The target is a bacterial UspA domain-containing protein.

Target sequence: MAATKVLVPYNFTTQEEKALDFVINTFSQVKEAKITLFNAYPALPSVDMSASPELSKMKGPIASLSKELTEREEALKSVRQYLLDNGFDEDRVDYVFKERKKSVAEEIADLVTNGHYRVVVLSRQPVKVTRLFGRGVHAKLLSTLKNITICIAT

Starting minibinder sequence: EEIYAKAYVFEIDGNAVIMAEFMKDGERELLILVEDGPLFNAGLFRYNEKSGMYVLLKFEIVPVEYDPDKDWLIAEVAGLTFYLELNN

Folding the sequences together gives this model.
Amino acid sequence: MAATKVLVPYNFTTQEEKALDFVINTFSQVKEAKITLFNAYPALPSVDMSASPELSKMKGPIASLSKELTEREEALKSVRQYLLDNGFDEDRVDYVFKERKKSVAEEIADLVTNGHYRVVVLSRQPVKVTRLFGRGVHAKLLSTLKNITICIAT
Amino acid sequence: EEIYAKAYVFEIDGNAVIMAEFMKDGERELLILVEDGPLFNAGLFRYNEKSGMYVLLKFEIVPVEYDPDKDWLIAEVAGLTFYLELNN
């Protein structure tokens, strides 16, 4: 059988440690399993914060967000290294880091379909902001994808 | 006037940052909402082709409401009513 491809969308929250633990415990000793870590980052618009003192309370949070997003690719590489340190050979773990052009759920679905992934491993959705302001990625994936195994690590 | 747009929601230090790009009368505009306690700091911006950046049109402090039936956010800024579909 060809490699069993496992997609792990990774969004740098503490909940995703549960997804990594599941991947390690389930697939580290399965030699035909190949893991892809995936992050689809937003392209932040360029905003002139210098021209208006009214923006003083917005500058800090936006600067912090920009810094966090700039650091994401190196953080994703560190997660790959973490998997390698926990039983995966170098050719069994890669990552995809791309600019998001559509919703996160749609980007995941496209990658699953185009890359012929058989398993998607998700973590528990973030509780505060995402739950209060919208439905999660999980419901959309369940309604959209066929012939795939979706694991939710909690 | 009502504006329907997709919004990205981020979290920084426990506070929401919401960004929505939209078109109004042929102009590229951007709404940014930054949570500050029970209210949001709201900036409405217009893209300036000469600078290549969004430049502030109006700043307000506003509430933001969530409609669970429609799964969208609602805010009033600069006399416009925004209905923001969450694009997470």

All structures and binding changes described here were computed from predicted interfaces, not measured.

## Mutant 1

The binder replacements Glu11Asp, Met19His and Asn41Tyr together lowered predicted affinity. Met19 had rested against the target's Leu44 and Pro45, while the more polar histidine kept only Pro45, a possible cost. Asp11 made no lasting contact, and Tyr41 met the same target residues as the asparagine had.

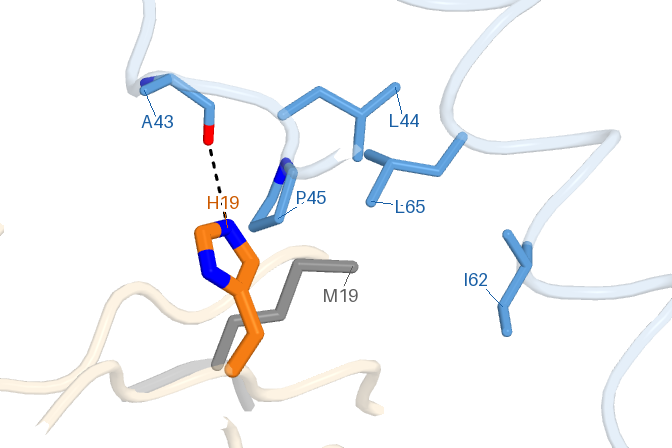
Met19His near the target's Leu44 and Pro45, with the old side chain gray, the new one orange and target residues blue. Here and below, any dashes link polar atoms that lie close in one sampled model; the discussion ignores those that don't recur across predictions.

## Mutant 2

Val17Leu left computed binding about the same. The longer side chain settled against the target's Pro61, Ile62 and Leu65, a helical surface that valine had only grazed. The added contact brought no clear benefit, and the starting design remained the running best.

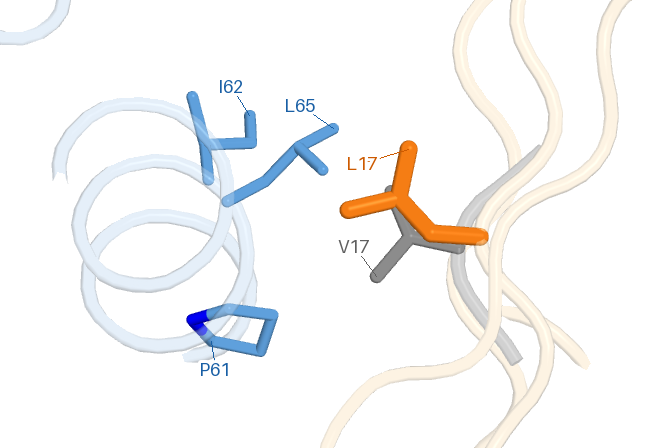
Val17Leu with the target's Pro61, Ile62 and Leu65.

## Mutant 3

Leu56Trp, Phe59Tyr and Asn87Pro were predicted to weaken binding. Trp56 extended to the target's Ala51, and Tyr59 stayed on its Glu54 and Met58. Proline, which cannot donate a hydrogen bond, lost the bonds Asn87 had made to the target's Arg100 and Ser103, perhaps outweighing the added contact.

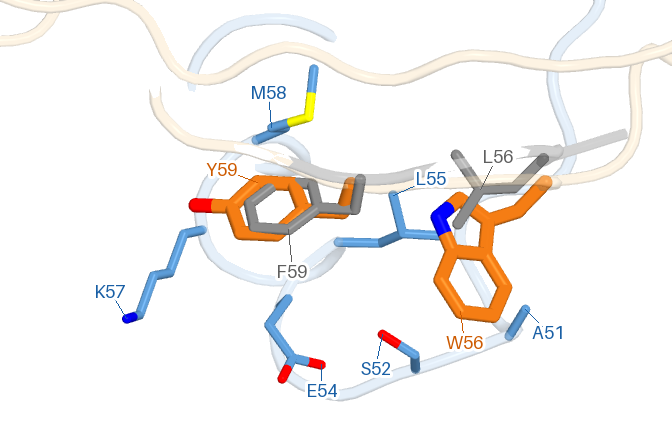
Leu56Trp and Phe59Tyr near the target's Ala51, Ser52, Glu54, Leu55 and Met58.

## Mutant 4

With Tyr8Asp, predicted affinity was higher. Tyrosine had simply leaned on the target's Arg100, whereas aspartate formed a salt bridge with it. Pairing opposite charges is the likeliest explanation, although new contacts also appeared with the target's Lys128 and Leu132. This mutant became the running best.

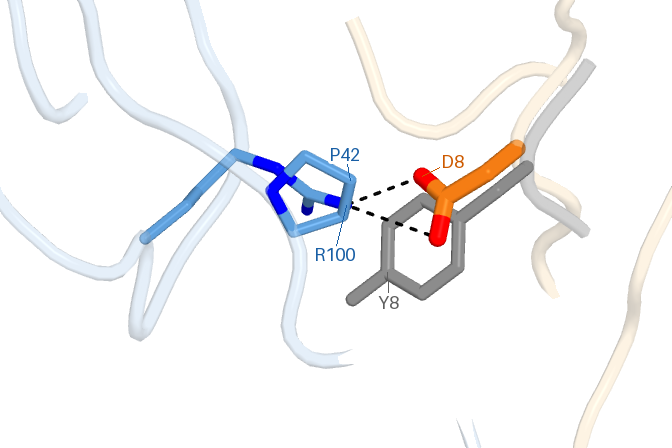
Tyr8Asp with the target's Pro42 and Arg100.

## Mutant 5

Adding Met19Leu, Phe59Leu and Leu86Glu made the modelled interaction stronger. Leu19 kept the target's Pro45 and traded its Leu44 for Leu65, staying in greasy surroundings that suit leucine. Leu59 held the target's Glu54 but released Met58, and Glu86 lay against its Phe133 as leucine had. No single replacement could be credited, and all three were carried into the running best.

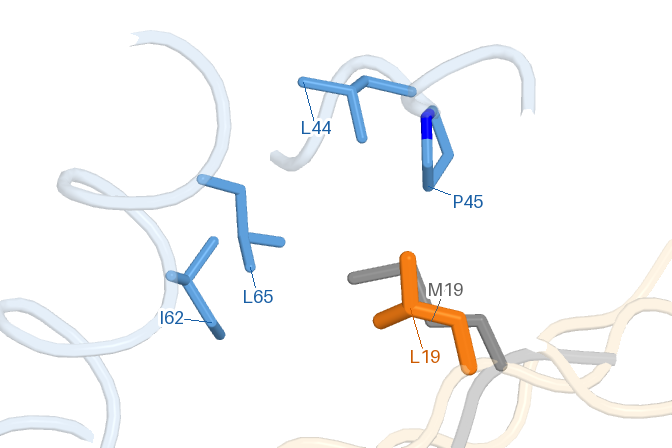
Met19Leu among the target's Leu44, Pro45, Ile62 and Leu65.

## Mutant 6

Computed binding fell sharply with Leu30Lys, Val34Thr and Asp71Ser. In the running best, Asp71 had hydrogen-bonded to the target's backbone at Gly134 and Arg135, while the shorter, uncharged serine only brushed that loop. Thr34 lost the target's Met58, and Lys30 put a charged residue beside its nonpolar Pro45. Any of these could have contributed.

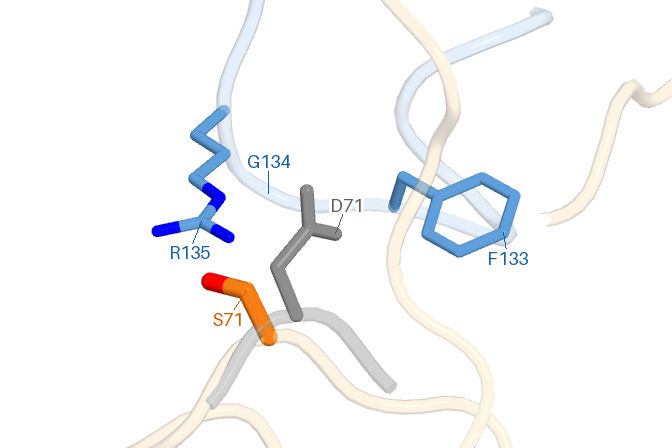
Asp71Ser beside the target's Phe133, Gly134 and Arg135.

## Mutant 7

Phe10Asn, Tyr54Phe and Glu85Leu were expected to hurt badly. The Phe10 ring had nestled among the target's Pro42, Leu44, Leu65, Leu69 and Arg72, and the small, polar asparagine retained only Leu65. That loss was the probable cause, since Phe54 preserved the backbone hydrogen bonds to the target's Ser46 and Asp48, and position 85 remained peripheral.

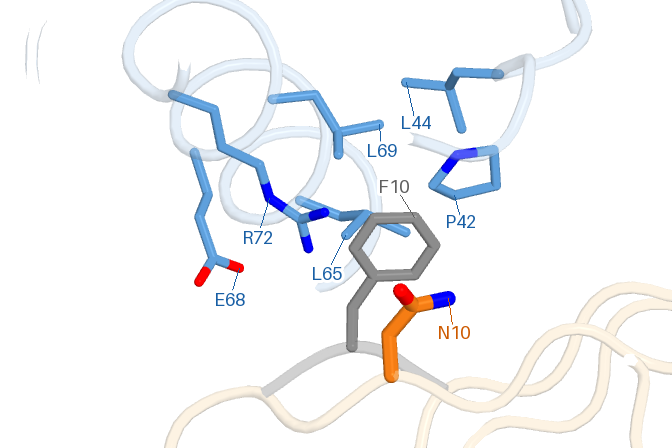
Phe10Asn amid the target's Pro42, Leu44, Leu65, Leu69 and Arg72.

## Mutant 8

The combination of Phe45Leu, Met53Tyr and Asn88Tyr weakened the modelled interaction. Tyr88 reached the target's Val104, Val137 and Lys140, but gave up the asparagine's hydrogen bonds to the backbone of its Ala105 and Arg135. Leu45 lost the target's Leu55, while Tyr53 kept methionine's partners. The new contacts apparently did not repay the losses.

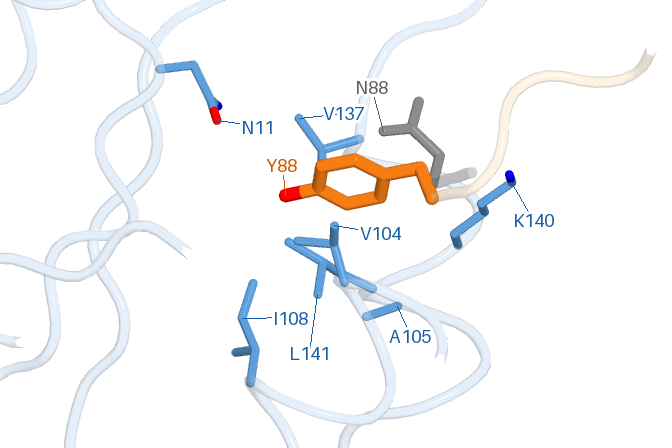
Asn88Tyr near the target's Val104, Ala105, Val137 and Lys140.

## Mutant 9

Predicted affinity was far lower with Asp8Asn, Leu56Gln and Glu85Tyr. Neutral Asn8 reduced the salt bridge with the target's Arg100 to a hydrogen bond, consistent with charge mattering there. Gln56 swapped nonpolar contact with the target's Leu55 for a hydrogen bond to its Ser52, another possible cost. Tyr85 stayed at the fringe.

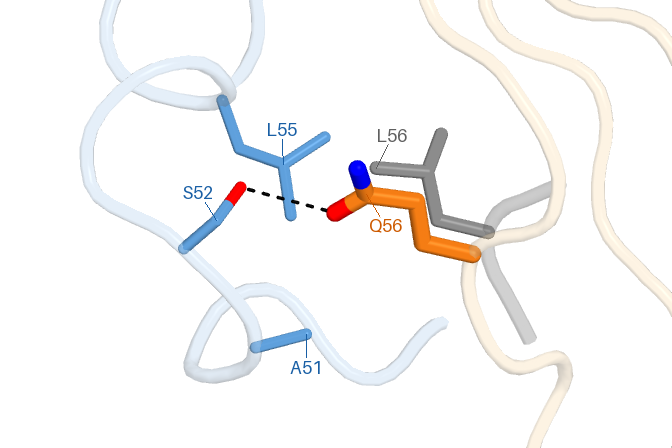
Leu56Gln with the target's Ala51, Ser52 and Leu55.

## Mutant 10

Phe10Glu, Leu19Phe and Val34Tyr were predicted to weaken binding greatly. Glu10 formed a salt bridge with the target's Arg72 but lost its Leu44 and Leu69, suggesting that a charge pair could not replace the ring in this mostly hydrophobic site. Phe19 also exchanged the target's Leu65 for Leu44, and Tyr34 lost its Met58.

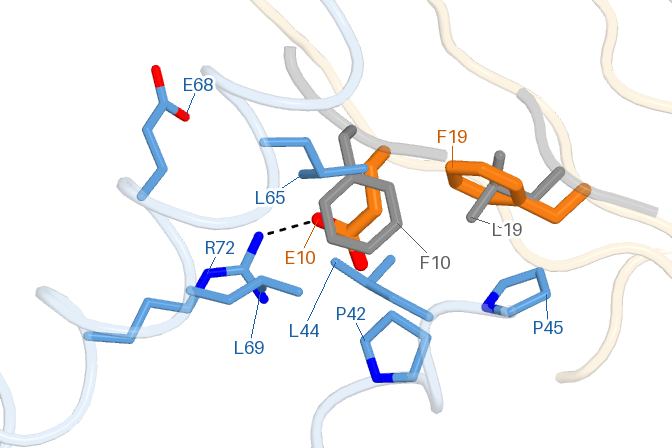
Phe10Glu and Leu19Phe near the target's Leu44, Pro45, Leu65, Leu69 and Arg72.

## Mutant 11

With Glu11Asp, Glu35Lys and Asp69Leu, computed binding dropped steeply. Both glutamates had formed salt bridges with the target's Arg131, and neither the shorter aspartate nor the positive lysine did so. The backbone hydrogen bond from binder position 69 moved from the target's Arg135 to its Lys128. Losing the acidic partners may have unsettled that target loop.

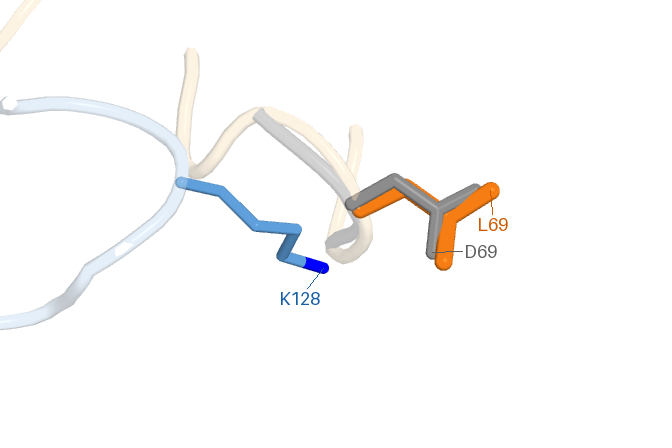
Asp69Leu near the target's Lys128, with the old binder laid onto the new pose.

## Mutant 12

Leu19Met, Glu86Phe and Asn88Glu were expected to hurt. Met19 kept leucine's partners, while Phe86 left the target's Phe133 for its Val129 and Arg135. Glu88 gained a salt bridge to that arginine but lost the asparagine's hydrogen bonds to the target's backbone, which may have been worth more.

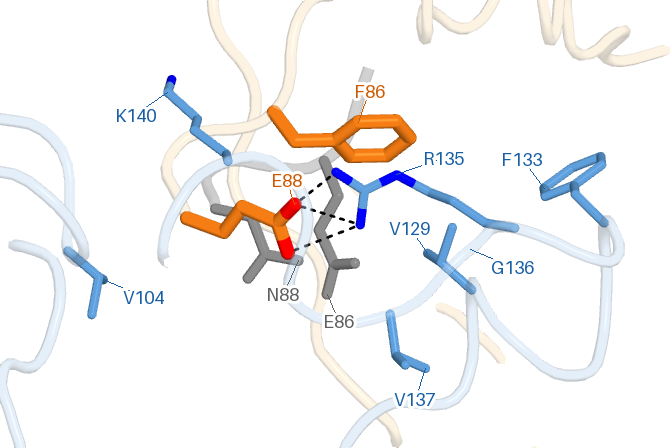
Asn88Glu and Glu86Phe near the target's Val129, Phe133 and Arg135.

## Mutant 13

The modelled interaction got weaker with Ile18Leu, Glu35Phe and Glu85Ala. Leu18 still touched the target's Leu132, and position 85 stayed marginal. Phe35, however, found no stable contact in place of the salt bridge to the target's Arg131, making it the leading suspect.

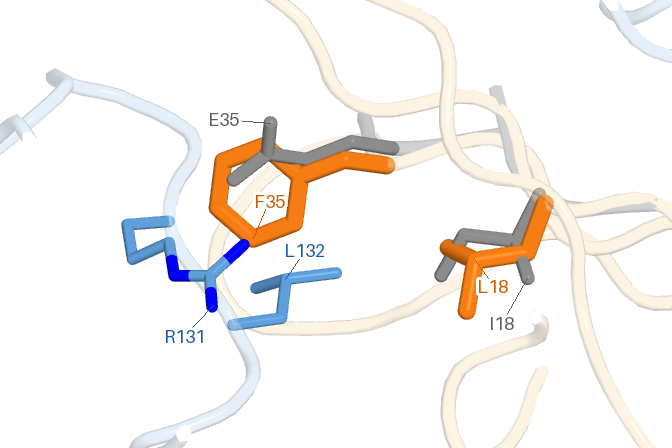
Ile18Leu and Glu35Phe with the target's Arg131 and Leu132.

## Mutant 14

Leu59Ala left predicted affinity essentially unchanged. Alanine still touched the target's Glu54, so leucine's extra bulk seemed to add little. The running best kept Leu59.

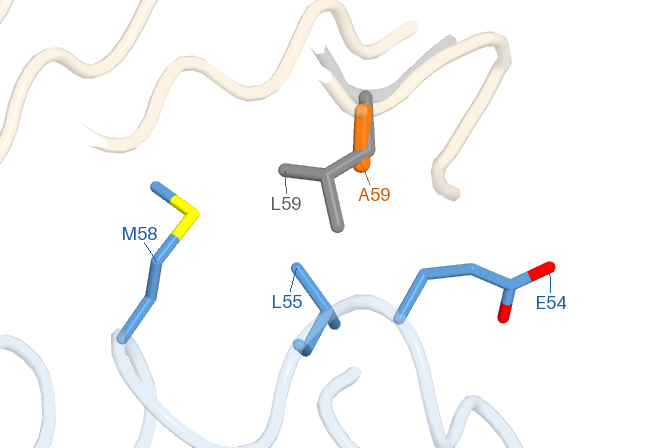
Leu59Ala near the target's Glu54, Leu55 and Met58.

## Mutant 15

Computed binding went down with Gly43Ala, Glu85Trp and Glu86Trp. Ala43 met the target's Met58, Trp86 spread from its Phe133 onto Val129, Arg135 and Gly136, and Trp85 hardly engaged. These local gains did not explain the decline, though elsewhere the binder's Asp8 and Phe10 lost the target's Pro42 and Leu44, respectively.

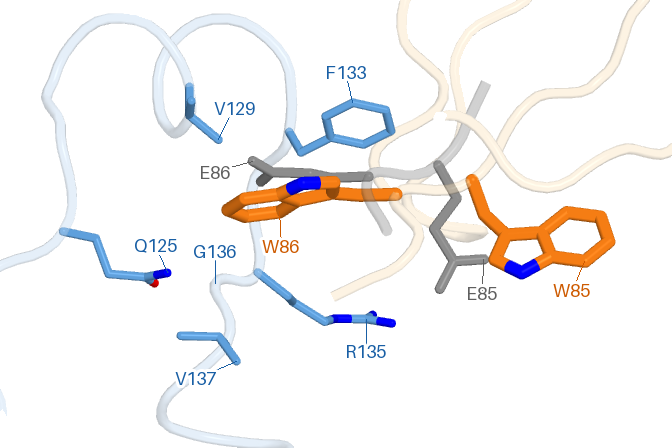
Glu86Trp and Glu85Trp near the target's Val129, Phe133, Arg135 and Gly136.

## What the predictions favor

The best design overall was mutant 5, carrying Tyr8Asp, Met19Leu, Phe59Leu and Leu86Glu. Its interface was confidently modelled, and its predicted affinity was far higher than the starting design's.

Final sequence: EEIYAKADVFEIDGNAVILAEFMKDGERELLILVEDGPLFNAGLFRYNEKSGMYVLLKLEIVPVEYDPDKDWLIAEVAGLTFYLEENN

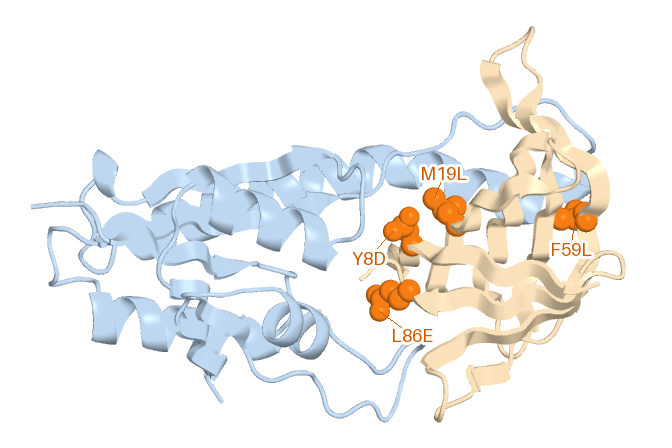
The final complex, with the target pale blue, the binder pale orange and side chains that differ from the start as orange spheres.

The predictions favored an acidic residue at binder position 8, facing the target's Arg100, the only gain traced to a single replacement. The other preferences were largely inferred from combined replacements.

The target's nonpolar surface around Pro45, Leu55, Met58 and Leu65 appeared to want hydrophobic partners: a ring at binder position 10, supported by Leu19, Leu30, Val34, Phe45 and Leu56. Its loop from Arg131 to Arg135 suited the binder's acidic Glu11, Glu35 and Asp71, while the binder's Tyr54 and Asn88 supplied hydrogen bonds to the target's backbone. Binder positions 17 and 59 tolerated the size changes tried.

The predictions argued against making the hydrophobic core polar, removing acids that face arginines, or trading backbone hydrogen bonds for bulk or a new salt bridge. Extra contact alone did not reliably raise computed binding.